A binder for this site has to deal with mixed chemistry: aromatic and aliphatic side chains on a set of strands, with acidic, basic and polar groups close by. Burying the greasy surface can pay, but taking water away from a charge without offering it a partner is costly. The target here was a DUF5640 domain-containing protein from Bacilli, and the binder was a 112-residue nanobody. All structures and outcomes below came from a structural model, so they are plausible predictions that no experiment has checked.

Target sequence: MSCFAFFTIFLLTACGASTQDNLQSQKWNVVATNGEAYTASFGQDTITFTFAGISMGFSYSIDGDVLTMERQDSDEGPISFNIEKNSDEYTFTAQTEDVKDQYGDLTLSEAK

Starting nanobody: EVQLVESGGGLVQAGGSLRLSCVASGITLKSNVLAWYRQPPGNERDWVATIYGMINGYADSVKGRFTVSRDNAKNTLYLQMNSLEPEDTATYYCWDSTGDIWGQGTLVTVSS

Folding the sequences together gives this model.
Amino acid sequence: MSCFAFFTIFLLTACGASTQDNLQSQKWNVVATNGEAYTASFGQDTITFTFAGISMGFSYSIDGDVLTMERQDSDEGPISFNIEKNSDEYTFTAQTEDVKDQYGDLTLSEAK
Amino acid sequence: EVQLVESGGGLVQAGGSLRLSCVASGITLKSNVLAWYRQPPGNERDWVATIYGMINGYADSVKGRFTVSRDNAKNTLYLQMNSLEPEDTATYYCWDSTGDIWGQGTLVTVSS
């Protein structure tokens, strides 16, 4: 309901939080189909993945249901996922077989 | 049989580059913590670099010069070594966390 601001008269709340707003609102547990597990934190323009106290930052943008991110320390090309929300989880599905093979599909669940 | 085989070592002049490969058989490298170590002549084995999925890390002595990477389709771990210095002379080993498995090593000699 909160995102039905299609009538100027009945703007009860702004449209619901964007996907990026939701991702930024908390830390996430991330499990990859490859078997890796991380925690992730979404900043304004950087995702930070953390494993065993080691963190790696990726620049990112979200356009519609597509996440694109890029390593900051290499010339590897962009890494893209399709985003789907399922209840309290997000699924990032690799857009290419190369991305899926290297990184897997990702499932994000709320970190406690 | 589980096996890790390093290759790509050789003699190179200071300032040069080499790319090491570590090919696995009998074990899948993805989802594992993978590392490169080196053993200089007459010295202990020192950590060089680690990769786990999206996350990598480096010893201070090699940061900015060495890059660890992985190709899951080829079941291969790589170490790109740039701006080589004589103190980089060592036998380089790859290591896989599953089963604590080491390769036989590949010798890198950097002449001044």
């Amino acid at each position: 309901m909160s995102c039905f601001a299609f009538f100027t008269i009945f703007l009860l709340t702004a449209c619901g939080a964007s996907t990026q707003d939701n991702l930024q609102s908390q830390k996430w547990n991330v499990v990859a189909t490859n078997g890796e597990a991380y925690t992730a934190s979404f900043g304004q323009d950087t995702i930070t993945f953390t494993f065993a106290g080691i963190s790696m930052g990726f620049s990112y943008s979200i356009d519609g249901d597509v996440l694109t991110m890029e390593r900051q320390d290499s010339d590897e090309g962009p890494i893209s996922f399709n985003i789907e929300k399922n209840s309290d989880e997000y699924t990032f599905t690799a857009q290419t077989e190369d991305v899926k093979d290297q990184y897997g599909d990702l499932t994000l669940s709320e970190a406690k | 049989e589980v096996q890790l085989v390093e290759s790509g070592g050789g003699l190179v002049q200071a300032g040069g580059s080499l790319r090491l490969s570590c090919v696995a058989s009998g074990i899948t490298l993805k989802s594992n913590v993978l590392a490169w170590y080196r053993q200089p002549p007459g010295n202990e084995r020192d950590w060089v670099a680690t990769i786990y999925g999206m996350i990598n890390g480096y010893a201070d002595s090699v940061k900015g010069r060495f890059t660890v990477s992985r190709d899951n389709a080829k079941n291969t771990l790589y170490l790109q070594m740039n701006s080589l210095e004589p103190e980089d002379t060592a036998t380089y080993y790859c290591w896989d966390s599953t089963g604590d498995i080491w390769g036989q090593g590949t010798l890198v000699t950097v002449s001044s």

Numbering runs sequentially along each chain, with no antibody scheme. At the start, the nanobody's CDR2 lay against the target's strands, CDR1 touched Asn34, Gly35 and Phe51 of the target, and the framework reached its Glu36, Asp101 and Gln102. Mutated residues always belong to the binder. Each trial was built on and compared with the best design so far, which I call the working design.

The first trial put tyrosine in place of Ile55, a CDR2 residue resting against target Tyr38, Phe49, Thr50, Phe51, Ile54 and Met56. Predicted binding after this mutation was far weaker. The model could not settle on a pose, so there were no new contacts to inspect. The long, rigid ring probably did not fit where a compact aliphatic side chain had sat.

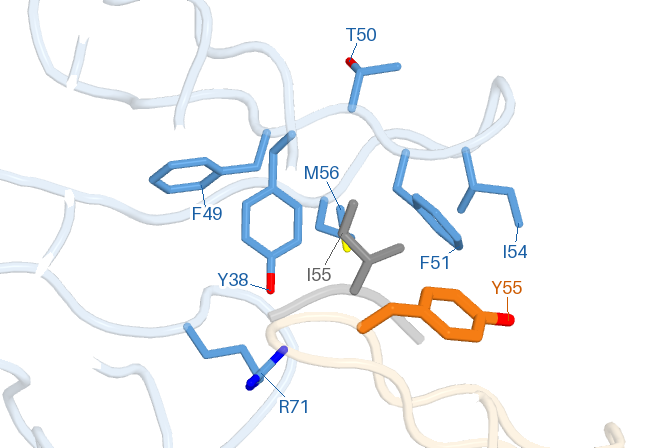
Tyrosine in place of Ile55 near target Tyr38, Phe49 and Phe51, with the old side chain gray, the new one orange and target residues blue. These views use one predicted model apiece and draw its polar contacts as dashes; the discussion ignores those that don't recur across predictions.

Trial 2 put leucine in place of Met54, also in CDR2. The methionine sat among target Tyr38, Phe49, Phe58, Met69, Tyr103 and Leu106, with backbone hydrogen bonds to Tyr38 and Arg71. Due to this mutation, the modelled interaction was reinforced, and Leu54 entered the working design. It kept everything except the contact with Leu106. Leucine has fewer rotatable bonds to freeze on binding, which may have outweighed its shorter reach.

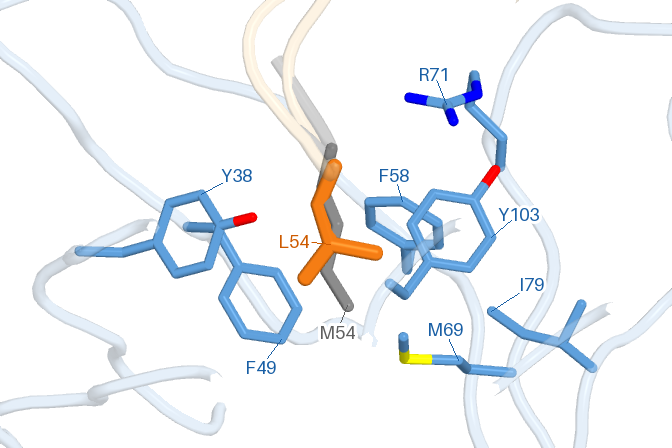
Leucine in place of Met54, with target Tyr38, Phe49, Phe58, Met69 and Tyr103.

Next came glutamate in place of Tyr52. This CDR2 ring lay against target Glu36, Tyr38 and Phe51, and the residue hydrogen-bonded to the backbone of Ala37. The variant was predicted to bind much less tightly than the working design, and no reliable pose emerged. Losing the ring while bringing a negative charge up to Glu36 was the likely problem.

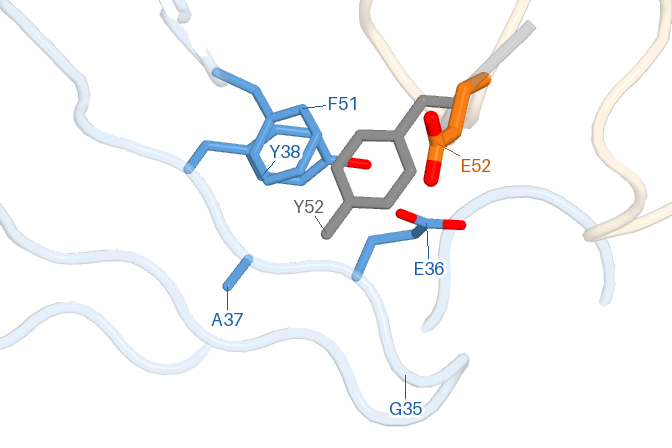
Glutamate in place of Tyr52, with target Glu36, Ala37, Tyr38 and Phe51.

Trial 4 used valine in place of Asn56, a CDR2 residue that leaned on target Arg71. For this variant, the computed affinity held about steady, and the asparagine stayed. Valine kept the Arg71 contact and also reached target Met56, but that small nonpolar addition apparently bought little.

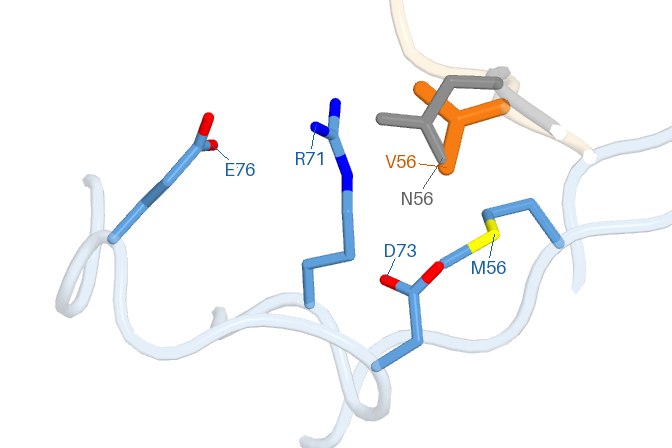
Valine in place of Asn56, with target Met56, Arg71, Asp73 and Glu76.

Trial 5 placed glutamate in place of Leu54, which occupied the pocket lined by target Tyr38, Phe49, Phe58, Met69 and Tyr103. What came of it was a steep decline in predicted binding, with no dependable pose. A carboxylate is expensive to strip of water, and these largely nonpolar walls presumably offered little in return, even with target Arg71 nearby.

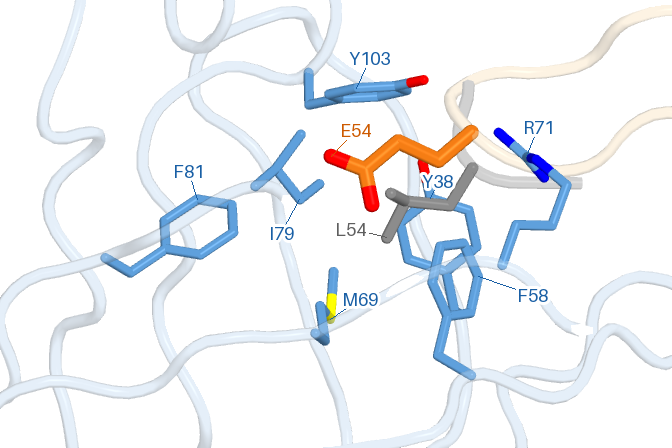
Glutamate in place of Leu54, laid onto the earlier design's pose, with target Tyr38, Phe58, Met69 and Arg71.

Phenylalanine in place of Tyr52 removed just the hydroxyl from the residue that met target Glu36, Ala37, Tyr38 and Phe51. Modelled binding afterward was weaker. The ring kept its packing partners, but the hydrogen bond to the Ala37 backbone disappeared, and binder Val33 lost touch with target Phe51. That suggests the hydroxyl mattered, both as a bonding group and perhaps in positioning the ring.

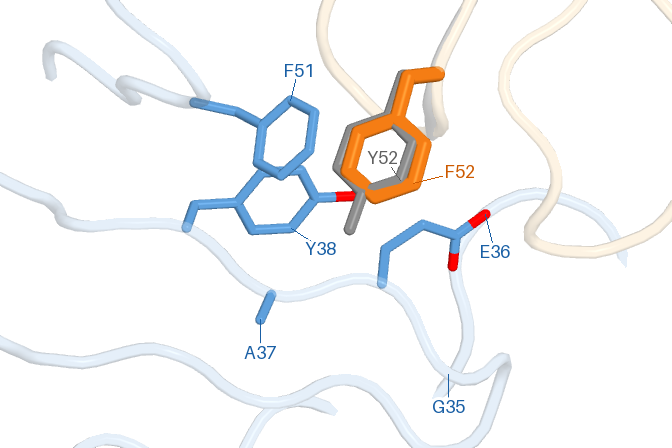
Phenylalanine in place of Tyr52, with target Glu36, Ala37, Tyr38 and Phe51.

Trial 7 put leucine in place of Gly53, a CDR2 residue that only grazed target Glu36, Tyr38 and Tyr103. With this mutation the predicted interaction was severely undermined, and the model found no convincing placement. Light contact need not mean spare room. Glycine may have let the loop approach closely, or adopt backbone angles that other residues resist.

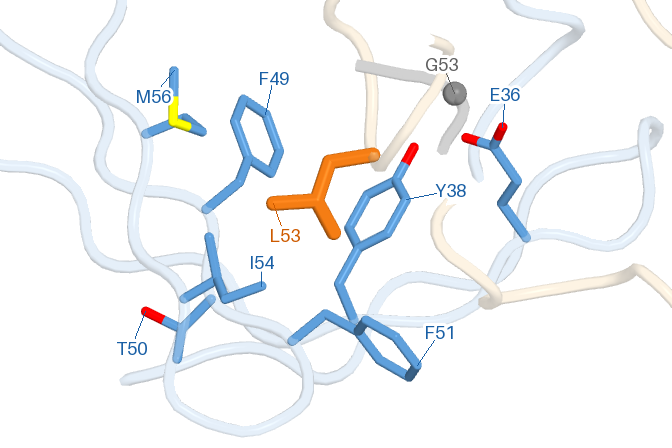
Leucine in place of Gly53, with target Glu36, Tyr38, Phe49 and Phe51.

Trial 8 introduced arginine in place of Tyr52, whose ring lay by target Glu36, Tyr38 and Phe51. This variant was expected to bind far more loosely than the working design. Arginine formed a salt bridge with Glu36, but gave up the aromatic partners and the Ala37 hydrogen bond, and the pose shifted. Binder Arg70 gained packing against target Gln102, while CDR1 lost its contacts with Asn34, Gly35 and Phe51. The charge pair evidently could not replace the tyrosine's fit.

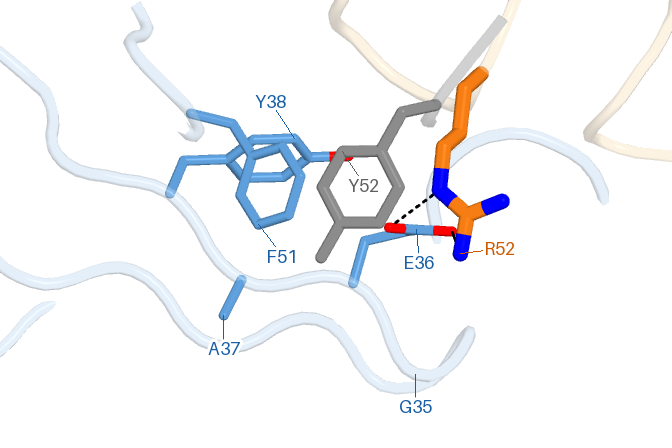
Arginine in place of Tyr52, with target Glu36, Ala37, Tyr38 and Phe51.

Trial 9 combined serine in place of Leu54 with alanine in place of Ile55. Between them, the old residues covered the target's nonpolar patch, including Tyr38, Phe49, Phe51, Phe58 and Met69. For this variant, computed affinity fell sharply, and no trustworthy pose remained. Shrinking both probably left the patch unfilled, though the loss cannot be divided between them.

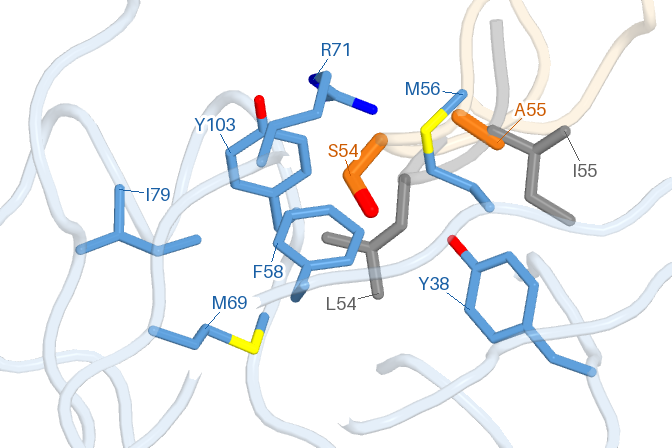
Serine in place of Leu54 and alanine in place of Ile55, laid onto the earlier design's pose, with target Tyr38, Met56, Phe58 and Met69.

Over in CDR1, trial 10 put isoleucine in place of Ser31, which touched target Gly35. The result was a decline in predicted binding. Isoleucine touched the same glycine and nothing new, so the contacts do not explain the drop. A bulky, branched side chain may simply have been awkward so close to the target's backbone.

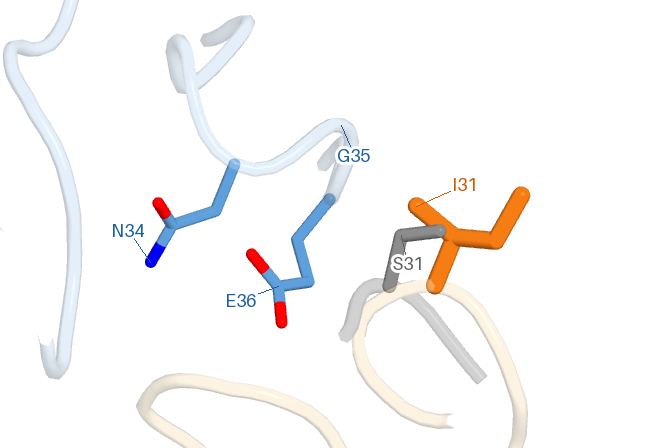
Isoleucine in place of Ser31, with target Asn34, Gly35 and Glu36.

Trial 11 paired proline in place of Val33, a CDR1 residue touching target Phe51, with tyrosine in place of Leu54, in the pocket around target Phe49, Phe58 and Met69. Predicted binding after these mutations was much weaker, with no settled pose. Proline could have distorted the backbone, or tyrosine could have overfilled the pocket. Neither was tested alone.

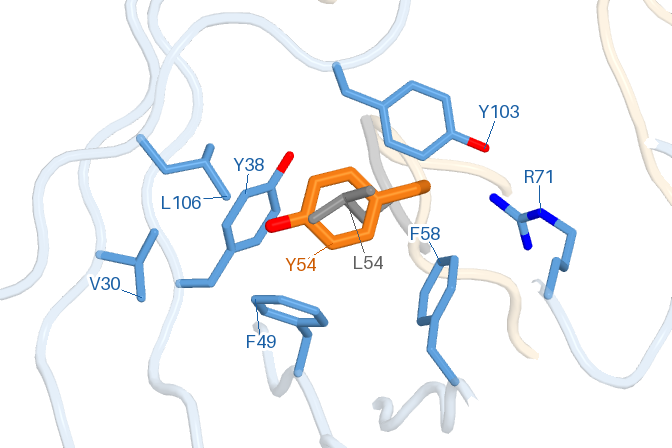
Tyrosine in place of Leu54, with target Tyr38, Phe49, Phe58 and Tyr103.

Trial 12 put arginine in place of Asn56, next to target Arg71. Owing to this mutation, the computed interaction was strengthened, and Arg56 joined Leu54 in the working design. The new side chain lay along target Met56 and Arg71 and formed a salt bridge with Glu76. Since valine had also reached Met56 without benefit, the salt bridge is the likelier explanation, apparently outweighing the like charge of Arg71.

There were changes farther off too. Binder Ser31 gained a backbone hydrogen bond to target Glu36, binder Asn72 added hydrogen bonding to Gln102, and binder Asp71 no longer sat close to the like charge of target Asp101.

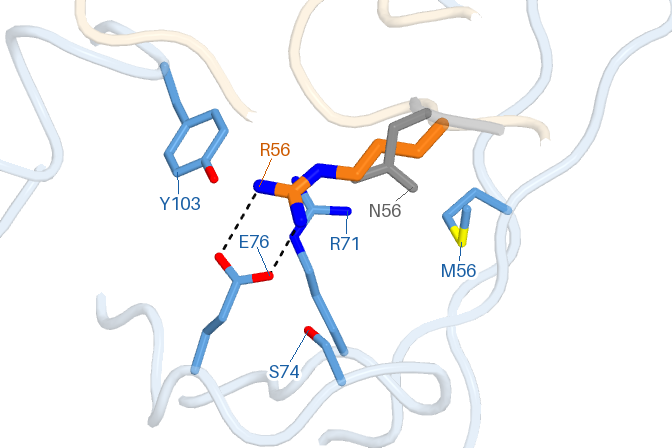
Arginine in place of Asn56, with target Met56, Arg71 and Glu76.

Trial 13 revisited arginine in place of Tyr52 on this updated design, where the tyrosine still met target Glu36, Ala37, Tyr38 and Phe51. The variant was predicted to bind far less tightly than the working design. Arginine paired with Glu36 and this time retained Phe51, but lost Tyr38 and Ala37. Binder Arg70 again packed against Gln102, while Ser31 let go of Gly35 and Glu36, and Leu54 of Met69. Replacing the ring seemed to unsettle its neighbors in both backgrounds.

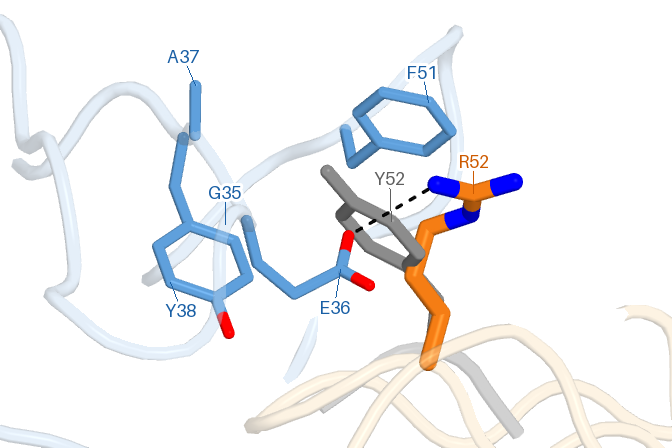
Arginine in place of Tyr52, with target Gly35, Glu36, Tyr38 and Phe51.

Trial 14 used leucine in place of Tyr52, at the same spot beside target Glu36, Ala37, Tyr38 and Phe51. Modelled affinity for this variant dropped steeply, and no credible pose was found. Phenylalanine had cost less, which suggests the site wanted a flat aromatic ring and not merely something greasy.

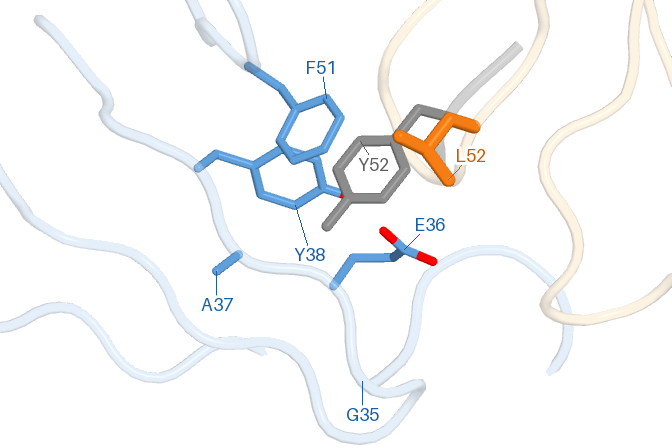
Leucine in place of Tyr52, with target Glu36, Ala37, Tyr38 and Phe51.

Trial 15 put threonine in place of Ile55, which by then touched target Tyr38, Phe49, Thr50 and Ile54. This brought a decline in expected binding. Threonine kept those partners, and binder Thr50 picked up target Ile54, but binder Leu54 lost its backbone hydrogen bond to Arg71. Threonine branches like isoleucine, yet being smaller and more polar it probably covered the patch less well.

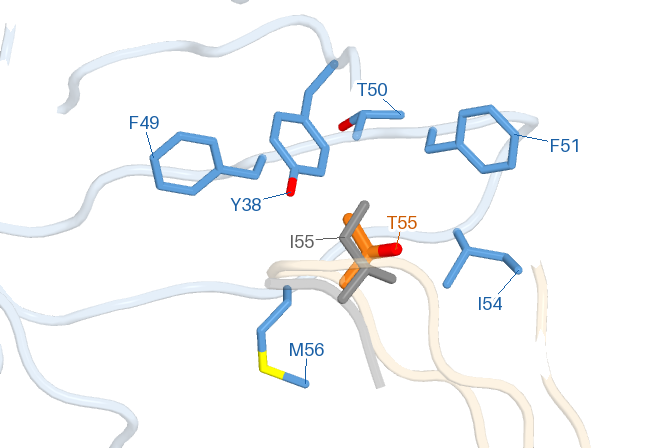
Threonine in place of Ile55, with target Tyr38, Phe49, Thr50 and Ile54.

Trial 16 combined arginine in place of Leu54, in the pocket by target Phe49, Met69 and Tyr103, with isoleucine in place of Tyr58, a CDR2 residue that just brushed target Asp73. Binding after the pair was predicted to be far weaker, and the pose was unresolved. A buried charge near target Arg71 is a reasonable suspect, given the glutamate result at position 54, but the two mutations were not separated.

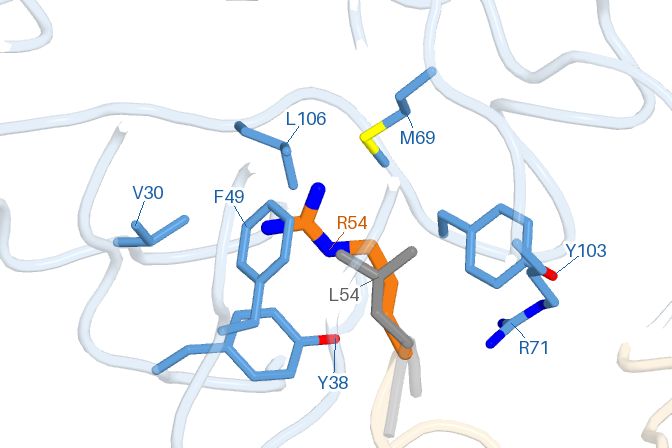
Arginine in place of Leu54, laid onto the earlier design's pose, with target Tyr38, Phe49, Met69 and Arg71.

Trial 17 put phenylalanine in place of Gly53, then in faint contact with target Glu36, Tyr38, Arg71 and Tyr103. Due to this mutation, the modelled interaction was badly undermined, leaving no reliable pose. As with leucine, crowding or a strained loop seems the likely cause.

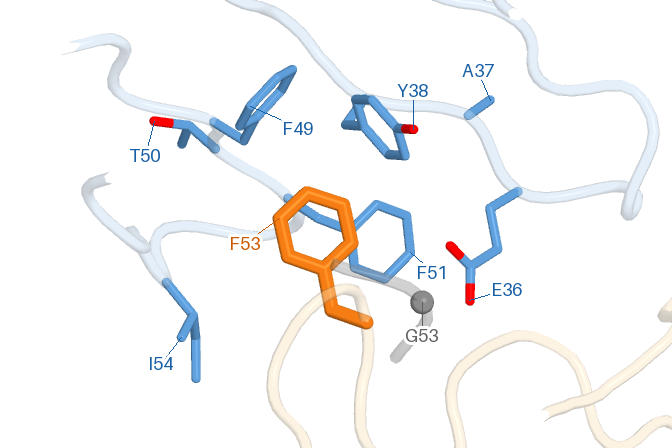
Phenylalanine in place of Gly53, with target Glu36, Tyr38, Phe49 and Phe51.

Trial 18 paired glycine in place of Ser31 with aspartate in place of Gly57. The serine touched target Gly35 and made a backbone hydrogen bond to Glu36, while Gly57, in CDR2, had no consistent partner. This variant was predicted to bind more tightly than the working design, and both mutations were kept. Gly31 only skimmed target Asn34 and Glu36, and Asp57 rested against target Ile54. Binder Arg70 lost its salt bridge with Glu36 and a hydrogen bond to the Gln102 backbone. These contacts do not readily explain the gain, and neither mutation can be credited alone.

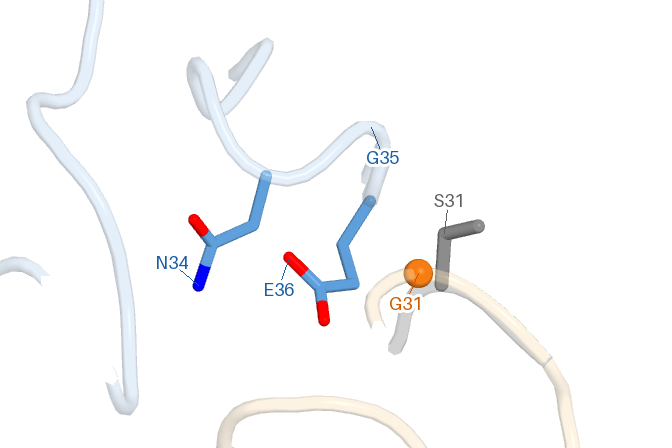
Glycine in place of Ser31, with target Asn34, Gly35 and Glu36.

That variant was the best overall, carrying Gly31, Leu54, Arg56 and Asp57. Its predicted binding was far better than that of the starting nanobody, and the model was confident about its interface.

Final nanobody: EVQLVESGGGLVQAGGSLRLSCVASGITLKGNVLAWYRQPPGNERDWVATIYGLIRDYADSVKGRFTVSRDNAKNTLYLQMNSLEPEDTATYYCWDSTGDIWGQGTLVTVSS

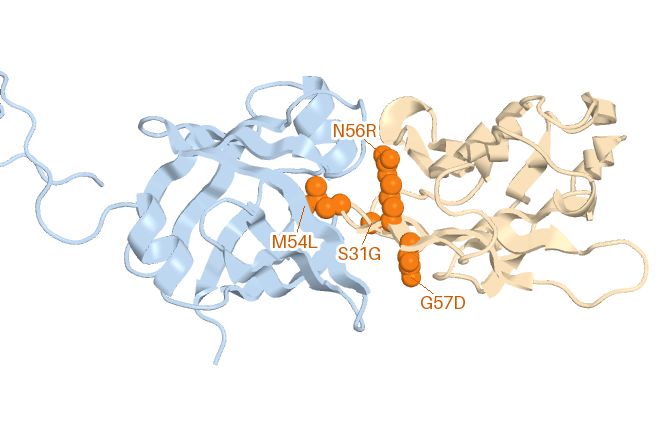
The final complex, with the target pale blue, the binder pale orange and side chains that differ from the start shown as orange spheres.

For this target, the predictions favor an interface built around the binder's CDR2. They favor tyrosine at 52, with its ring against target Tyr38 and Phe51 and its hydroxyl available to the Ala37 backbone, followed by glycine at 53. At 54 they favor a medium nonpolar side chain, leucine over methionine, for the pocket formed by target Tyr38, Phe49, Phe58, Met69 and Tyr103. Isoleucine suits 55, and arginine at 56 can reach target Glu76. Binder Lys30, Val33, Arg70 and Asn72 supply surrounding contacts, though none was tested alone, and Gly31 and Asp57 are supported only as a pair.

The predictions argue against giving up the ring at 52, even for a salt bridge, and against bulk at 53 or a branched hydrophobe at 31. They also disfavor burying charge at 54, shrinking 54 and 55 together, and making 55 either much larger or smaller and more polar.